# Interface mutations in an antibody Fv against an archaeal MazG domain protein

## The starting design

The starting design was an antibody Fv modelled against a largely helical surface of an archaeal MazG nucleotide pyrophosphohydrolase domain protein.

Target sequence: MELERFQQEMAKRFAEFDRESGPFFLMTVLTAELGELAEAVKNDDPTGVSEELADLIFTAVSIANIYGINLSKALSEKYLDRNIKEISNEWKEPYLGKRAERL

Starting Fv: VH: EVQLVESGGGLVQPGGSLRLSCAASGYRFRKRTMNWVRQAPGKGLEWVGWINSKTGATTYAADFKRRFTFSLDTSKSTAYLQMNSLRAEDTAVYYCAKNLGPANYPFNVFDVWGQGTLVTVSS VL: DIQMTQSPSSLSASVGDRVTITCSASQDIYYALNWYQQKPGKAPKVLIYFADLLESGVPSRFSGSGSGTDFTLTISSLQPEDFATYYCQQSKSRLATFGQGTKVEIK

The predicted pose of the binder on its target:
């Protein structure tokens, strides 16, 4: 499953709940999942590492959706320098741009 | 395979106490909340509450908050429901159910249930 | 608390019938509605998550729809193993609540 598609599916199901909970709640969740990951790494638990990485990324995606951030574009622009800028520039407008202006 | 097994049900007199157990296996016990749901004979499902298997934090439905207490033994992957001051209307099958949502971001979807344990409160 | 009301309370149907069960929430729960099946003497079993997501292994004749306050469970062609009681349950609140149930009986 591609990151952009995953992010869109999460927005469909969780965006309203996440907006009601707010970014500070999501930060407490993210911090807690980071602690779980640290414990799994300390214990050399590959199954636990896999699970905690998934929970961490799930929470990061929830935060990105609240702020209208396209993660695929952000990662590519920062680290990969591909032609993603041309493809992804429209994502902010059709995905969350008009809605964010009303908030 | 995820499995939940309740035990500890039985016959008890009004005003009595009973402790139910829910033994969990097949998943990381501390990563999910554990829920208790009951069903009186011929009636629908009633959520009793939940316990966060990692932190021990609890939430109870309003009717149970004074008389019911959740607890854990994480070394045995087991959740407990302590019921006090039992009444006839507490007669029900008691289920434990695993929450699909992670313990740190719980949302109430009960994806695995035990088979239940019957509690009968009668003189 | 968010109250969940199911309709009908019971229905009789024949194998092959299309069955529709509705669930109404007392306030907006967006997509946070789950459906469970319970056969006599058995524990409930989740069928559908978040209004329209089918649990793995559940037959495709089951489907869910709706958002906001009004939700529907549909069985497109009823099978003998589908005679059971069905419950909706909301996940919007940390205080879960169930509908009263809909019993589907053989005609």
């Amino acid at each position: 499953m591609e990151l952009e598609r995953f992010q869109q599916e999460m927005a469909k199901r969780f965006a309203e709940f996440d907006r009601e909970s707010g970014p500070f709640f999501l930060m407490t969740v993210l911090t807690a999942e980071l602690g779980e990951l640290a414990e799994a790494v300390k214990n050399d638990d590959p199954t636990g590492v896999s699970e905690e990485l998934a929970d961490l990324i799930f929470t990061a995606v929830s935060i990105a959706n609240i702020y209208g951030i396209n993660l695929s574009k952000a990662l590519s622009e920062k680290y990969l320098d591909r032609n993603i800028k041309e493809i992804s520039n429209e994502w902010k407008e059709p995905y969350l741009g008009k809605r964010a202006e009303r908030l | 395979e995820v499995q939940l097994v309740e035990s500890g049900g039985g016959l008890v007199q009004p005003g009595g106490s009973l402790r139910l157990s829910c033994a969990a296996s097949g998943y990381r016990f501390r990563k999910r909340t554990m829920n208790w749901v009951r069903q009186a004979p011929g009636k629908g499902l009633e959520w009793v509450g939940w316990i966060n298997s990692k932190t021990g934090a609890t939430t109870y439905a309003a009717d149970f908050k004074r008389r019911f207490t959740f607890s854990l033994d994480t070394s045995k992957s087991t959740a407990y429901l302590q019921m006090n001051s039992l009444r006839a209307e507490d007669t029900a099958v008691y289920y434990c159910a695993k929450n699909l949502g992670p313990a740190n971001y719980p949302f109430n979807v009960f994806d695995v249930w035990g088979q239940g344990t019957l509690v009968t409160v009668s003189s | 608390d968010i109250q969940m009301t199911q309709s009908p309370s019971s229905l009789s149907a024949s194998v092959g019938d299309r069955v529709t069960i509705t669930c109404s929430a007392s306030q907006d729960i967006y997509y946070a509605l789950n459906w469970y099946q319970q056969k006599p003497g058995k524990a409930p079993k989740v069928l559908i998550y978040f209004a329209d997501l089918l649990e793995s292994g559940v037959p495709s004749r089951f489907s869910g729809s709706g958002s906001g306050t009004d939700f529907t469970l549909t069985i497109s062609s009823l099978q003998p193993e589908d005679f059971a009681t069905y419950y909706c349950q909301q996940s919007k609140s940390r205080l879960a609540t169930f509908g009263q149930g809909t019993k589907v009986e053989i005609k």

Binder residues carry the prefix HC (heavy chain) or LC (light chain), and unprefixed residues belong to the target. Numbering is sequential along each chain. All structures and binding effects described here were computed, not measured.

Basic heavy-chain residues faced an acidic patch, with salt bridges from HC R28 to E51 and E52, HC R30 to E36 and E39, HC K31 to E33, E52 and D55, HC R32 to E51, and HC K54 to E36. In CDR-H3, HC Y105 lay among F17, F25, V29 and F58 and hydrogen-bonded to D18, while HC F107 rested against F14. The light chain met the stretch from K12 to E20. Each candidate was built on and compared with the reference, the best design so far.

## HC R28K + HC K31Y + HC Y105W + HC F107W

After these mutations, the Fv was predicted to hold the target far more loosely than the reference did. No reliable pose emerged to explain why. Tyrosine could not reproduce the salt bridges of HC K31, and the tryptophans may have crowded the hydrophobic surface, but neither effect was isolated.

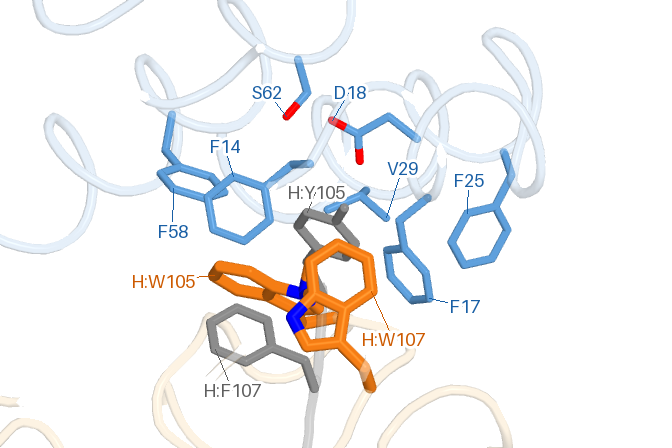
HC Y105W and HC F107W near target F14, F17, F25 and F58, with old side chains gray, new ones orange and target residues blue. These views use one predicted model apiece and draw its polar contacts as dashes; the text goes by what most predictions agree on, which may be fewer bonds.

## HC R28N + LC Y31W + LC L53Q + LC K92R

This set was predicted to reduce affinity sharply compared with the reference. It removed the charge facing E51 and E52, enlarged a ring near K12, made the leucine against R13 polar and kept a cation for E20. The complex could not be modelled with confidence, leaving the cause unresolved.

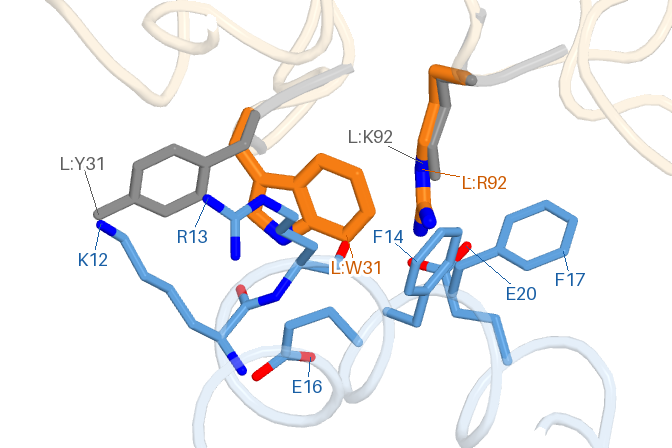
LC K92R and LC Y31W, laid onto the earlier design's pose, near target K12, R13, E16 and E20.

## HC Y105K + HC F107M + LC Y30D + LC L53D

Relative to the reference, this combination was likely very detrimental to binding. Its placement on the target was uncertain. Plausible costs included stripping aromatic rings from CDR-H3 and introducing a negative charge where LC Y30 had leaned on the acidic E16.

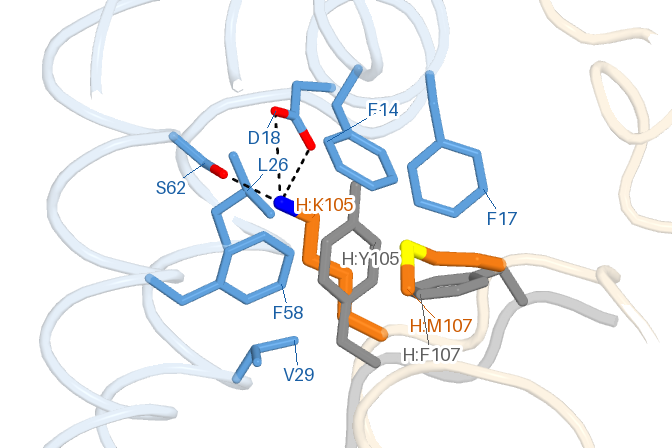
HC Y105K and HC F107M with target F14, F17, D18 and F58.

## HC R28M + HC R30T + HC Y105S + LC Y30D

With these mutations, the modelled grip on the target was much weaker than that of the reference, and no dependable pose was found. The candidate gave up arginines that had paired with glutamates, along with tyrosines that had covered target side chains. Any of these losses could have contributed.

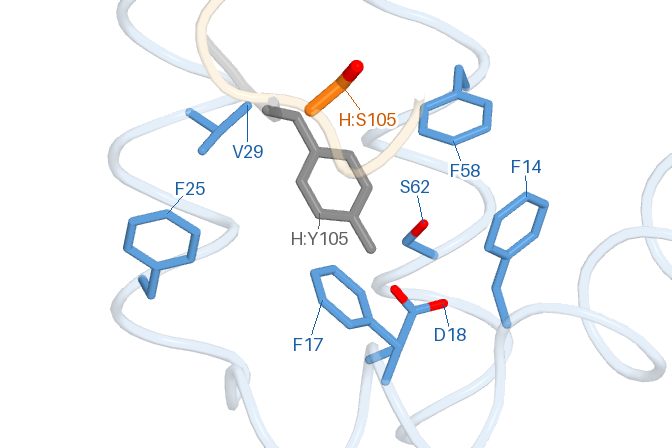
HC Y105S with target F17, D18, F25, V29 and F58.

## HC R28S + HC K54L + HC N104G

These mutations were predicted to lower affinity compared with the reference. Although the new contacts could not be established, serine and leucine lacked the charges that had engaged E51, E52 and E36. Glycine also removed the side chain of HC N104, a residue that had touched A32 and hydrogen-bonded to E33.

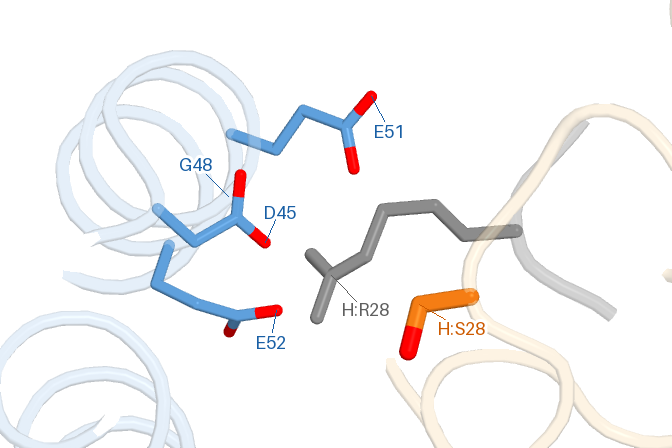
HC R28S beside target D45, G48, E51 and E52.

## LC D52N

LC D52N was likely neutral for binding relative to the reference. The salt bridge to K12 disappeared and the asparagine found no lasting partner, while HC F107 gained contact with F58. Either that bridge contributed little here or the new packing offset its loss. The starting design remained the reference.

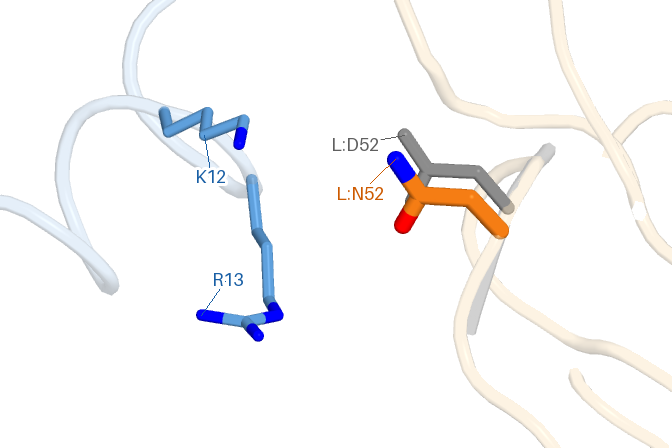
LC D52N beside target K12 and R13.

## HC P102K + HC Y105H + HC F107W + LC D52W

After these changes, the Fv was expected to bind far more loosely than the reference. HC P102 had only grazed E33 and D55, and without a trustworthy pose it was unclear whether lysine could pair with them. Adding a charge while resizing the neighbouring rings may have spoiled the fit of CDR-H3.

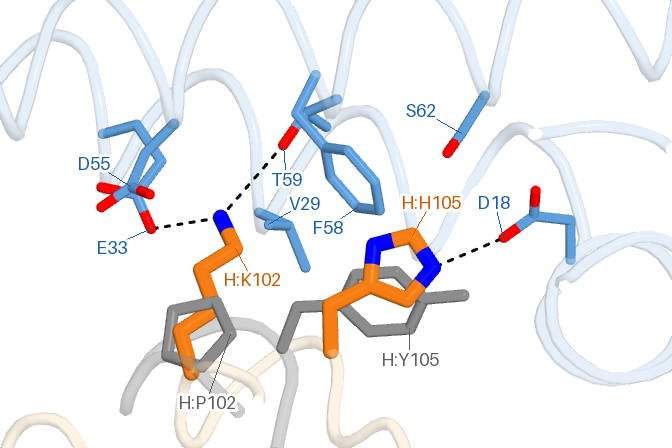
HC Y105H and HC P102K with target D18, V29, E33, D55 and F58.

## HC P102F

HC P102F was predicted to enhance affinity compared with the reference. Where proline had scarcely reached the target, phenylalanine packed against V29, E33, D55 and F58. The larger nonpolar side chain probably filled unused space where the hydrophobic and acidic patches met, since even acidic residues offer aliphatic carbons for packing. This candidate became the reference.

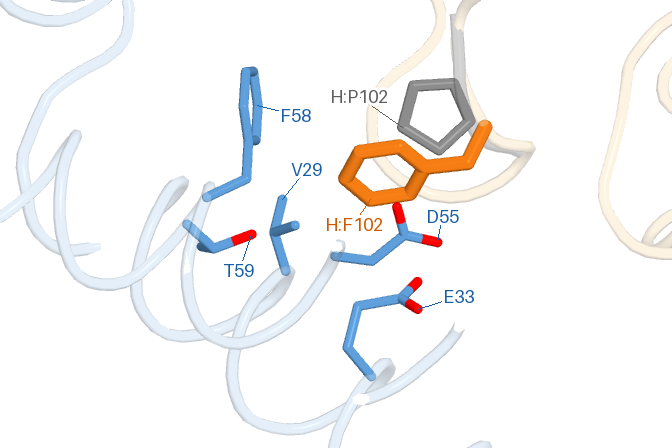
HC P102F among target V29, E33, D55, F58 and T59.

## HC R28Y + HC K54R + HC Y105Q

Together, these mutations were likely neutral for binding, and they were not retained. HC R54 preserved the bridge to E36, but HC Y28 only brushed E51 and E52, and HC Q105 kept just a marginal contact with F17. Elsewhere, HC F102 exchanged V29, E33 and D55 for F14, HC A103 met D55, and HC N104 met F58. This repacking may have compensated, suggesting that neither HC R28 nor HC Y105 was indispensable in this background.

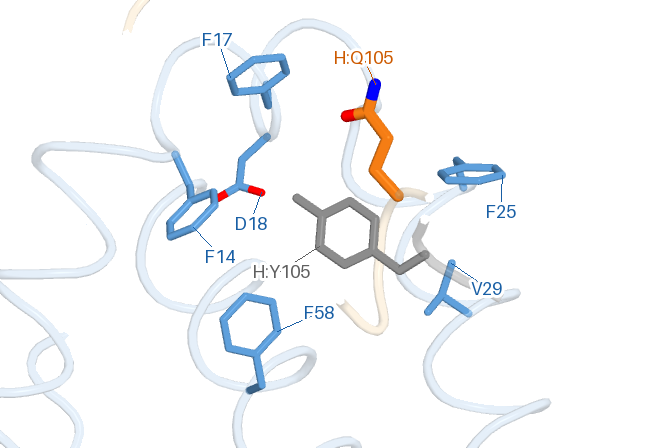
HC Y105Q with target F14, F17, D18, F25 and F58.

## LC A32S

After LC A32S, the Fv was predicted to hold the target about as tightly as the reference did. Neither alanine nor serine made a persistent target contact, consistent with the added hydroxyl having little effect. The mutation was not carried forward.

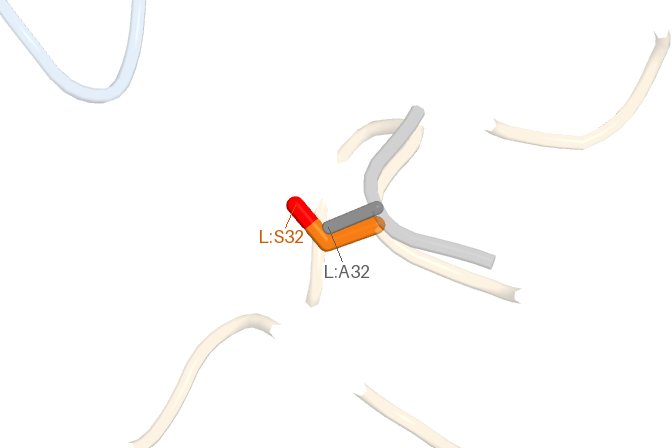
LC A32S, with no target residue close enough to be drawn.

## HC F107L + LC Y31L + LC D52T

This set was predicted to reduce affinity greatly compared with the reference. HC L107 still touched F14, and LC F50 gained contact with F17. However, LC Y31 had lain against K12 and R13 in the reference and LC D52 had formed salt bridges with both, whereas LC L31 only skimmed K12 and LC T52 had no stable partner. Releasing this basic patch was a plausible cause, although the smaller HC L107 could also have contributed.

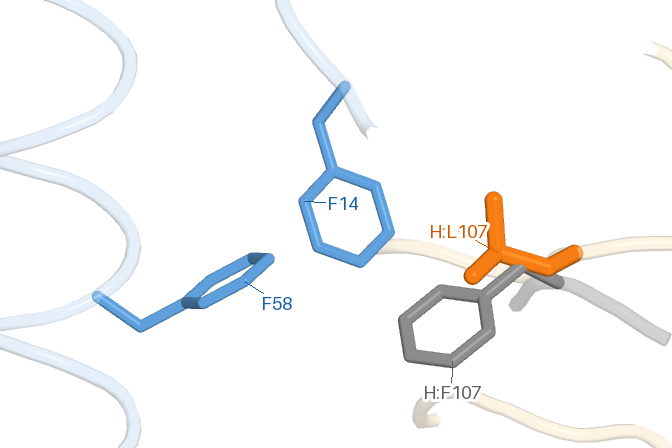
HC F107L beside target F14 and F58.

## LC D52Y

LC D52Y was likely detrimental to binding relative to the reference. Tyrosine hydrogen-bonded to E9 and lay against K12, but forfeited the salt bridges to K12 and R13. Because asparagine had been tolerated earlier, charge loss alone was an incomplete explanation. The bulky ring may have fitted poorly, or the aspartate may have mattered more once it also engaged R13.

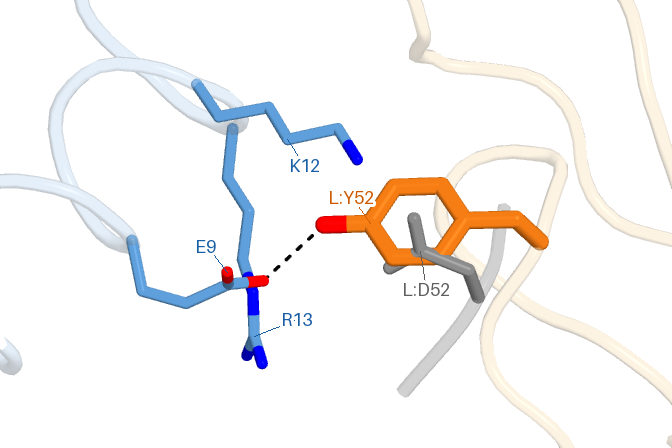
LC D52Y with target E9, K12 and R13.

## HC F102M + HC N108G + LC K92R

With these mutations, the Fv was predicted to hold the target more tightly than the reference did. HC M102 kept the phenylalanine's packing partners, LC R92 kept the bridge to E20, and HC G108, like the asparagine before it, had no regular target contact. HC Y105 gained L26 and HC F107 gained F58, while HC N104 lost its contact with A32 and its hydrogen bond to E33. Glycine may have let the loop settle differently, but no mutation could be credited alone. All three entered the reference.

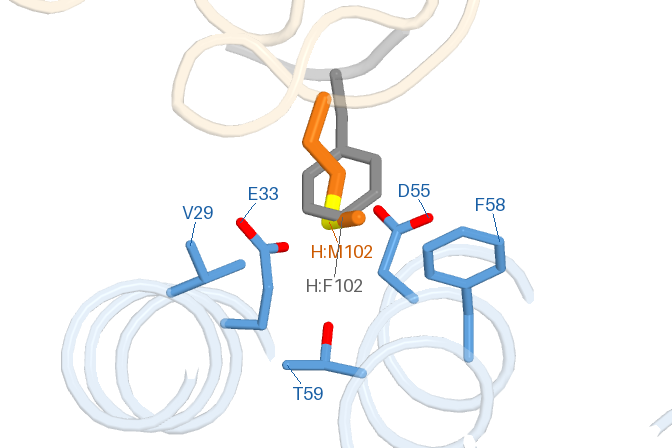
HC F102M among target V29, E33, D55 and F58.

## HC T33V + HC T55N + HC N99D + HC M102F

This combination was predicted to enhance affinity over the updated reference. The restored HC F102 contacted the same residues as methionine had, and HC N104 regained its hydrogen bond to E33. The other mutated positions had no sustained target contact before or after, so the contacts explained little of the gain, and indirect effects on loop shape were possible. The candidate became the reference.

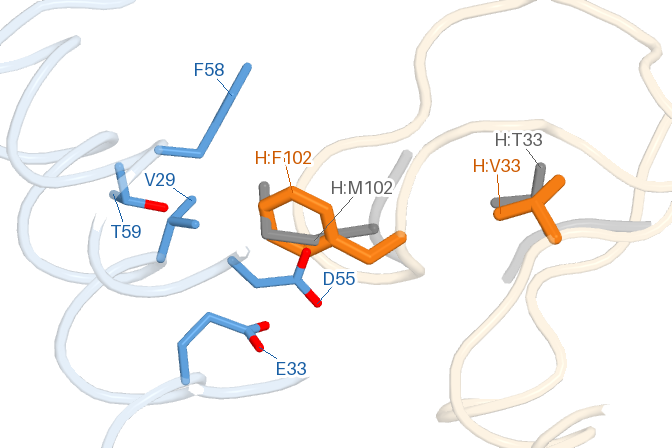
HC M102F and HC T33V, shown with target V29, E33, D55 and F58.

## HC Y105K + HC F107D + LC D52E + LC L53Y

Relative to the reference, these mutations were likely highly detrimental to binding, and they were discarded. No convincing pose was obtained. Charged side chains replaced rings that had covered F14, F17, F25 and F58, where burying a charge would probably be costly. The light-chain changes near K12 and R13 could not be assessed separately.

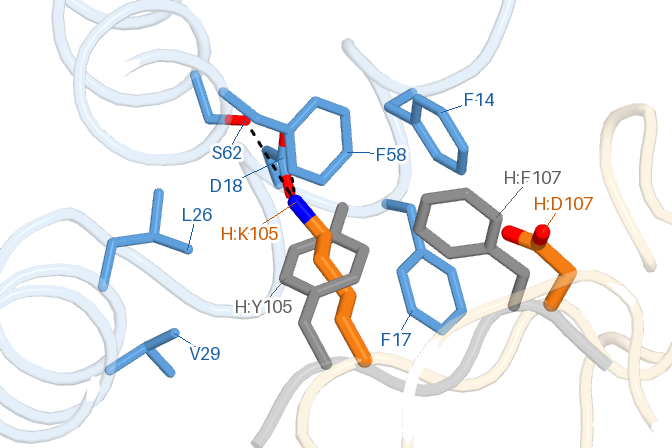
HC Y105K and HC F107D with target F14, F17, D18 and F58.

## The final design: HC T33V + HC T55N + HC N99D + HC P102F + HC N108G + LC K92R

The best design overall carried these six mutations. It was predicted to bind far better than the starting Fv, and its interface was modelled with confidence.

Final Fv: VH: EVQLVESGGGLVQPGGSLRLSCAASGYRFRKRVMNWVRQAPGKGLEWVGWINSKNGATTYAADFKRRFTFSLDTSKSTAYLQMNSLRAEDTAVYYCAKDLGFANYPFGVFDVWGQGTLVTVSS VL: DIQMTQSPSSLSASVGDRVTITCSASQDIYYALNWYQQKPGKAPKVLIYFADLLESGVPSRFSGSGSGTDFTLTISSLQPEDFATYYCQQSRSRLATFGQGTKVEIK

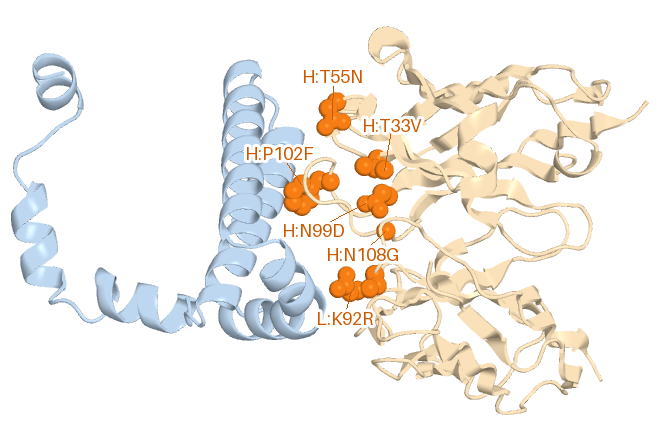
The whole final complex, with the target pale blue, the binder pale orange and side chains that differ from the start as orange spheres.

## What the predictions favored

At the hydrophobic patch, the predictions favored large, mostly nonpolar CDR-H3 side chains: HC F102 against V29 and F58, HC Y105 among the target's phenylalanines with a hydrogen bond to D18, and HC F107 against F14 and F58. HC P102F was the only improvement isolated by a single mutation, although methionine reached the same partners.

Around this core, they favored complementary charges. HC R28, HC R30, HC K31 and HC K54 faced the glutamates from E33 to E52, LC R92 paired with E20, and LC D52, flanked by LC Y31 and LC L53, met K12 and R13. Some of these contacts could be lost without predicted harm in candidates that gained packing elsewhere.

The predictions argued against tyrosine in place of LC D52. Combined mutations also suggested, less specifically, avoiding charges in place of the CDR-H3 rings, the removal of several basic heavy-chain residues at once, and the joint loss of packing and salt bridges at K12 and R13.